The target is an archaeal nicotinamide-nucleotide adenylyltransferase.

Target sequence: MRALLIGRFQPFHKGHLAVIKKILGEADELIIVVGSSQHRDAVENPFSAEERVEMIRRVLDTEGVTGVQIFKVPDIGDDNRYPGHVMEHVPSFDVVYSGNSLVQRLFSAAGKEVRAINLIKRKEYSGTEIRRRMTTGEKWGHLVPEAVVKYLNEIKGVERVKKLEKGTG

Starting minibinder sequence: VKLTKKRLKKLLRKFAKKLGMEVFEAELYGVPVLKAINEDYDFMLYYDSNNDKFFFDYIDDDDEVDSVELKTEQDMEDFVKEVI

Predicted structure:
Amino acid sequence: MRALLIGRFQPFHKGHLAVIKKILGEADELIIVVGSSQHRDAVENPFSAEERVEMIRRVLDTEGVTGVQIFKVPDIGDDNRYPGHVMEHVPSFDVVYSGNSLVQRLFSAAGKEVRAINLIKRKEYSGTEIRRRMTTGEKWGHLVPEAVVKYLNEIKGVERVKKLEKGTG
Amino acid sequence: VKLTKKRLKKLLRKFAKKLGMEVFEAELYGVPVLKAINEDYDFMLYYDSNNDKFFFDYIDDDDEVDSVELKTEQDMEDFVKEVI
């Protein structure tokens, strides 16, 4: 059974890792779709798709997690059929896992099996909260895997998030 | 009172003004939405045409949201109170 998980991962955090491990406890393979792949350098999407893939890859390598393929999928072109757009960009899959009810409804309407999943400690492990802490100087490093902290330091990710919040970028 | 897209959008704009939120039309995953957002909160209103239902989401990011079906205008008020 091959599963699919869609997310923005801005940034990849411990809640995402927990979900990935849970899915791989019941699926043989996982496709991770990094959504909004054409968006970067914006307040709500500060990291490029390539940077987000690198975060995920480093964490999976550090955790010894295998059986995962990662794909970048841009947000919609001209369509009212986002699930079909995803299916054109990735290998076949049997089930969609999502904690996002809009995603769940879209794929269910397209005839895919959907399994809901809740992120662990969702108020703490959220991209919005992590980015907010980056701009305020509050501690955030414990909310992401260590490999993500190291990578964000390498690319000066906190400085980027702060500049975007000020309207310069 | 019967729920309409127009009434719910008006209600969301009233909440947004009271709470100091920016409101704008957007499209997520090909679905038209009305967003209300500030530094602390991100809400989204949309219509599910497949089931003829309105949904109101509290958004952390695209990866997980809290969602409620709106059967009355009071459902939106109750959900905002629970989140905030």

All structures here are predicted, and every outcome comes from comparing computed interfaces, with nothing measured.

What happens if the binder changes from V to L at position 65? In the parent, V65 sits on the fifth strand, shares a backbone hydrogen bond with target G99 and rests against target N100. The variant is a poorer predicted binder and is dropped. The model cannot place it reliably, perhaps because the longer leucine crowds a spot where the two backbones meet.

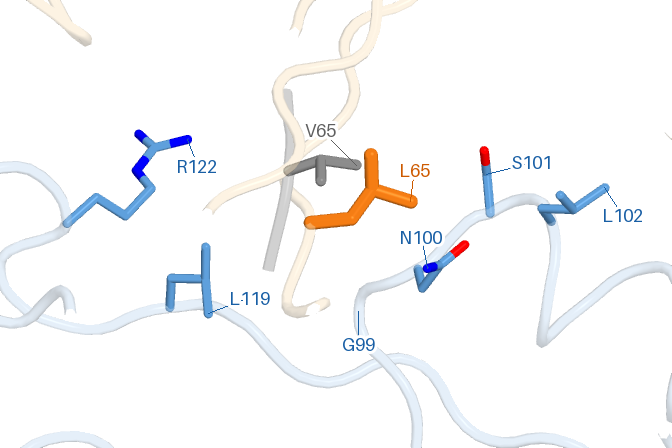
V to L at position 65 near target G99, N100 and S101, with the old side chain gray, the new one orange and target residues blue. Each close-up shows one of several predicted models, with close polar atoms joined by dashes; the description keeps to bonds found in a majority of the models.

How does the binder fare with L to F at position 28 and Y to H at position 29? L28, on the first strand, only grazes target L102, while the loop residue Y29 nestles among target Y82, L102, V103 and L106. Predicted affinity falls, so the parent stays. No dependable binding arrangement emerges. Histidine may be too small and polar for this hydrophobic patch, though the phenylalanine could also be responsible.

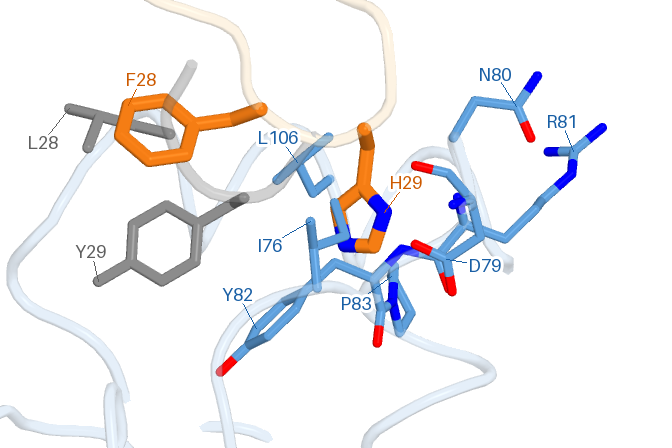
L to F at position 28 and Y to H at position 29, overlaid on the parent's pose near target I76, Y82 and L106.

What about V to S at position 65, replacing the valine beside target G99 and N100 with a small polar residue? The predicted gain is large, and this variant becomes the parent. Serine keeps the backbone bond to G99 and adds hydrogen bonds to target S101, including its backbone, which suggests that a compact hydroxyl suits this site. The binder also shifts: its D61 takes over the salt bridge to target R8 from D62, and its D63 loses a hydrogen bond to target H16.

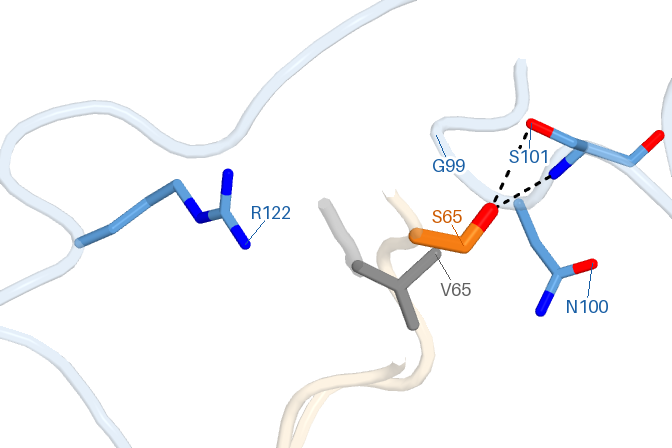
V to S at position 65, with target G99, N100, S101 and R122.

What follows from D to E at position 62 together with E to F at position 64? The binder's loop residue D62 hydrogen bonds to target H13 and H16 and touches L119. E64, on the fifth strand, lies against target G99, N118, L119 and R122, bonding to the L119 backbone and forming a salt bridge with R122. Predicted affinity hardly moves, and neither mutation is kept. In a shifted pose, E62 pairs with target R8, while F64 meets target H16, V19, G99, I117 and L119. New nonpolar contacts may roughly offset the lost polar ones.

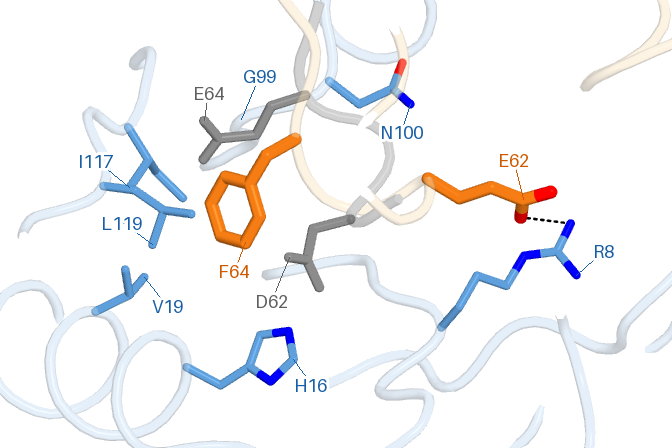
D to E at position 62 and E to F at position 64, with target R8, H16, V19, I117 and L119.

How does the fifth strand respond to E to H at position 64 and S to P at position 67? Binder E64 holds its salt bridge to target R122, and S67 hydrogen bonds to target R105. The pair is predicted to be severely damaging and is discarded. The model finds no convincing placement for it. Proline lacks both a hydroxyl and a backbone amide hydrogen, so it may disrupt the strand, but its effect cannot be separated from the histidine's.

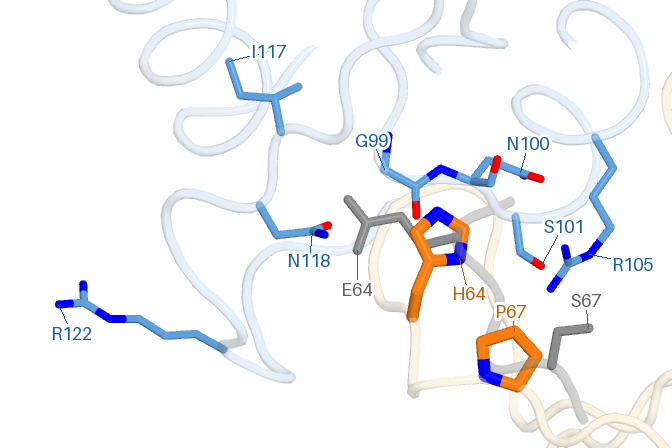
E to H at position 64 and S to P at position 67, near target G99, R105 and R122.

What if D to Y at position 60 accompanies E to F at position 64? Binder D60, on the fourth strand, and E64 both form salt bridges with target R122. This variant is a better predicted binder and becomes the parent. With another shift in pose, Y60 lies against target L119 and R122, and its backbone bonds to target S126. F64 settles among target V19, G99, I117, N118 and L119. Covering this largely nonpolar surface with rings probably outweighs the lost salt bridges, although neither mutation can be credited alone.

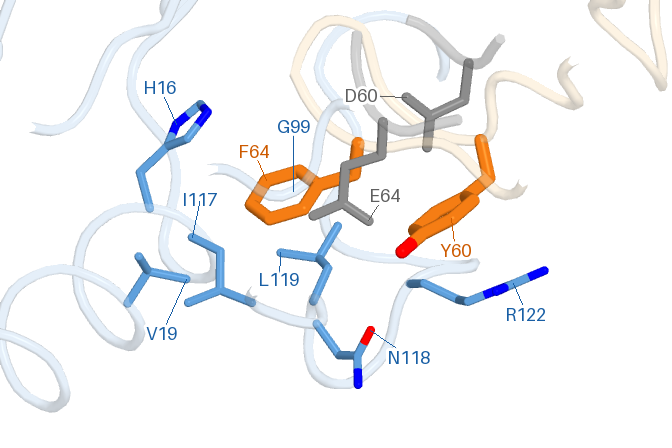
D to Y at position 60 and E to F at position 64, with target V19, I117, L119 and R122.

What comes of F to L at position 55 with Y to H at position 60? Both sit on the binder's fourth strand, F55 against target R105 and Y60 against target L119 and R122. Predicted affinity falls sharply, and the parent stands. L55 still reaches R105, while H60 keeps R122 but loses L119 and the backbone bond to target S126. The smaller side chains may cover too little surface, and either could contribute.

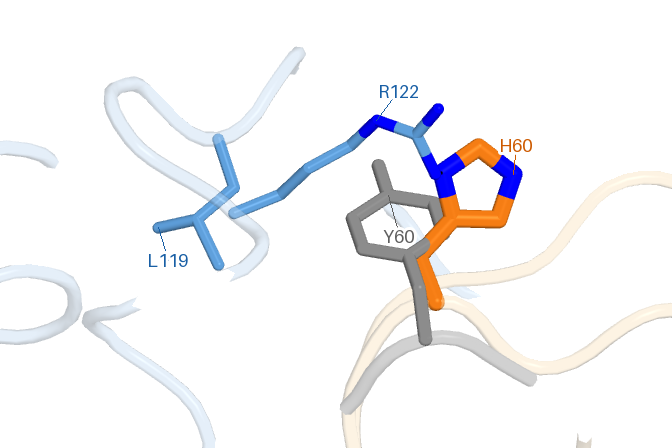
Y to H at position 60, with target L119 and R122.

What does F to T at position 64 do on its own? The parent's phenylalanine spans target V19, G99, I117, N118 and L119. The result is a predicted loss, so F64 stays. Threonine reaches only G99 and L119, and binder Y60 loses its hold on target L119 and S126 while meeting K123. A large hydrophobic side chain seems to fill this site better and may help position the tyrosine.

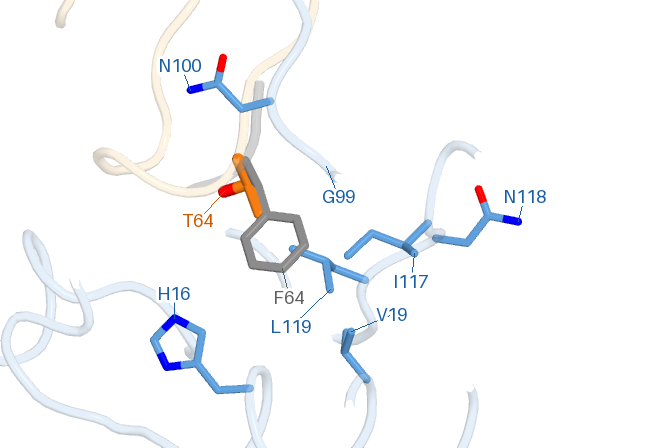
F to T at position 64, among target V19, G99, I117, N118 and L119.

And S to G at position 65? The binder's serine hydrogen bonds to target S101 and, through its backbone, to target G99. By the model, the variant is less likely to bind, and serine is retained. Glycine preserves the G99 bond but loses those to S101, while binder Y29 slips away from target L102 and L106. This supports a role for the hydroxyl, though glycine's flexibility may matter too.

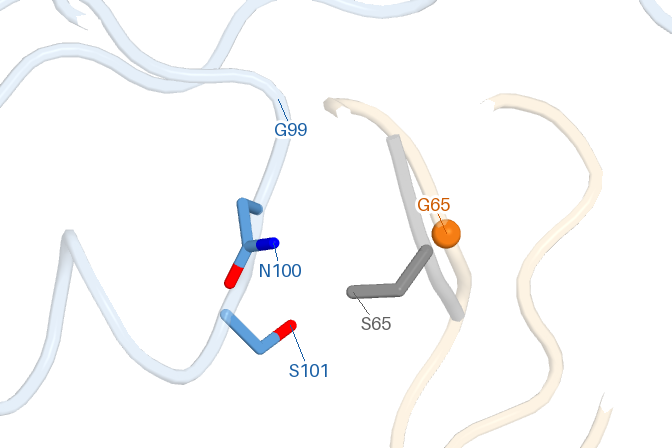
S to G at position 65, beside target G99, N100 and S101.

What is the effect of N to Y at position 50? This binder loop residue hydrogen bonds to target N80 and touches target A109. The mutation is predicted to be tolerated, with no clear benefit, and is not adopted. Tyrosine keeps the A109 contact and gives up the hydrogen bond, which may therefore contribute little.

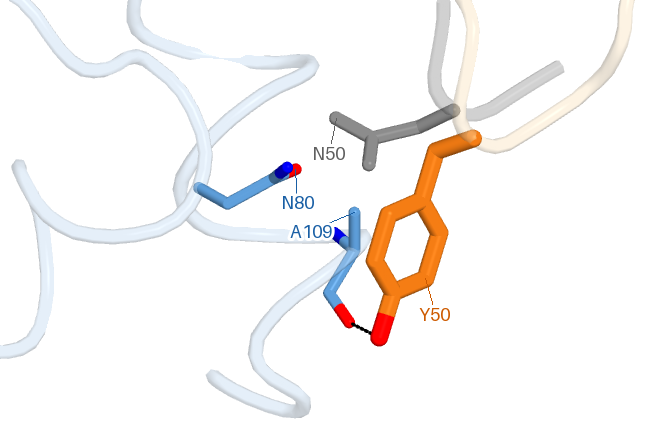
N to Y at position 50, with target N80 and A109.

How does D to H at position 63 turn out? From its loop, binder D63 touches target G7 and R8 and hydrogen bonds to target H16 and the backbones of R8, F9 and N100. The variant is a far poorer predicted binder and is set aside. Histidine retains only contact with R8 and a backbone bond to N100. A small carboxylate likely suits the backbone amides of this target loop in a way that a bulkier, mostly neutral ring cannot.

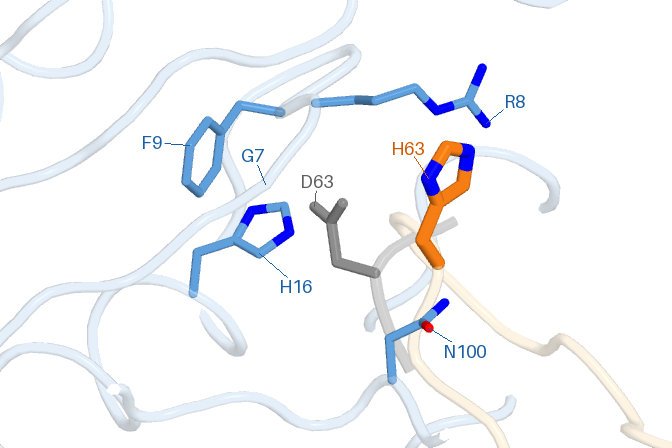
D to H at position 63, with target G7, R8, F9, H16 and N100.

What happens with N to A at position 50, which shortens the binder side chain that meets target N80 and A109? Predicted affinity is about the same, and the parent is kept. Alanine makes no lasting contact with the target. Taken with the tyrosine result, this suggests that position 50 carries little of the interface.

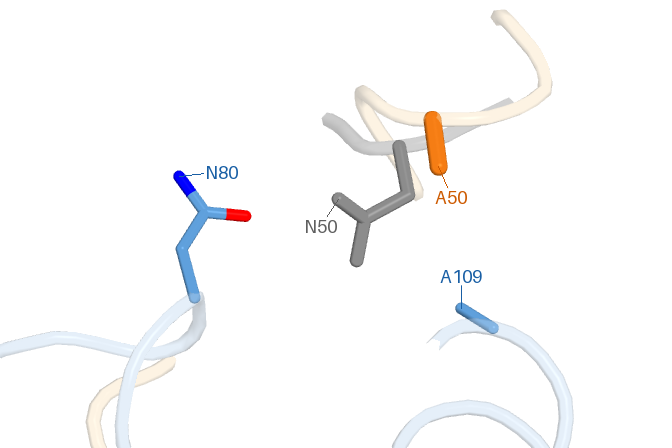
N to A at position 50, near target N80 and A109.

Where does E to Q at position 27 lead? E27, on the binder's first strand, only brushes target G77. Removing its charge is predicted to be neutral, and the mutation is not carried forward. Glutamine lightly skims target I76, G77 and D78, probably too peripherally to matter. Binder Y60 also loses its backbone bond to target S126, at no evident cost.

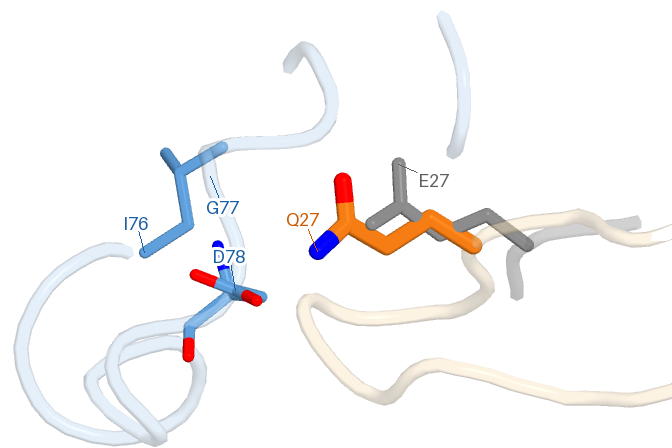
E to Q at position 27, beside target I76, G77 and D78.

What if F to T at position 64 is combined with D to E at position 66? On the binder's fifth strand, F64 covers the patch around target V19, I117 and L119, and D66 forms a salt bridge with target R122. Predicted affinity falls, so both mutations are dropped. T64 is left with faint contact to target G99, and E66 grazes target S101 without the salt bridge. The loss fits the earlier threonine result, leaving the glutamate's share uncertain.

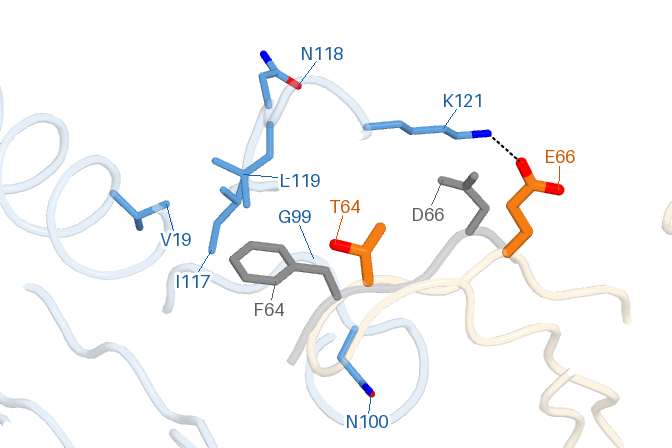
F to T at position 64 and D to E at position 66, with target V19, G99, I117 and L119.

How does the binder take S to T at position 49? This loop serine makes only glancing contact with target D79 and N80. The model finds the variant about as likely to bind, and the parent remains. Threonine just reaches N80, so its extra methyl probably has little to engage. Bonds from binder Y60 to target S126 and from binder D61 to target H13 disappear, and the contacts do not explain why this costs so little.

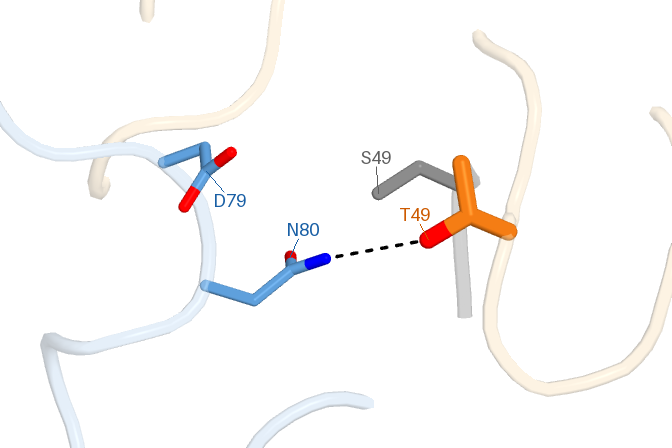
S to T at position 49, near target D79 and N80.

The best design overall carries V to S at position 65, D to Y at position 60 and E to F at position 64. It is a far better predicted binder than the start, and its interface is modelled with moderate confidence.

Final sequence: VKLTKKRLKKLLRKFAKKLGMEVFEAELYGVPVLKAINEDYDFMLYYDSNNDKFFFDYIYDDDFSDSVELKTEQDMEDFVKEVI

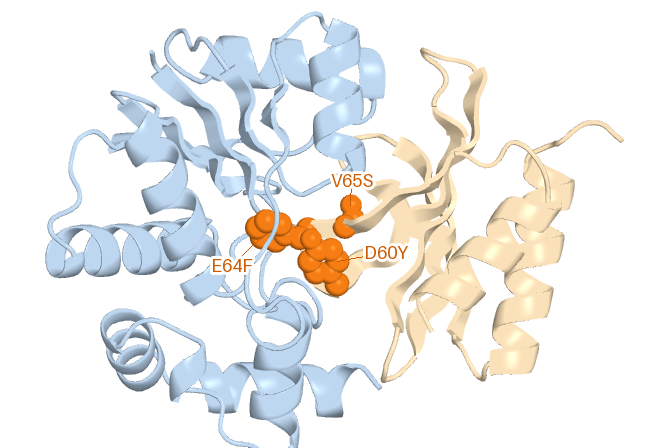
The whole final complex, with the target pale blue, the binder pale orange and side chains that differ from the start as orange spheres.

For this target, the predictions favor an interface centered on binder positions 60 to 66. They prefer aspartate at 63 for the backbone of target R8 and F9, a large hydrophobic ring at 64 for target V19, I117 and L119, and a small hydroxyl at 65 for target S101. They also favor keeping the binder's Y60 against target L119 and R122, Y29 in the patch around target L102 and L106, and F55 against target R105, although these were changed only alongside other mutations.

Binder positions 27, 49 and 50 tolerate the substitutions tried without predicted gain. The predictions argue against histidine at 63, threonine at 64, and leucine or glycine at 65. They also disfavor the combinations of F28 with H29, L55 with H60, and H64 with P67.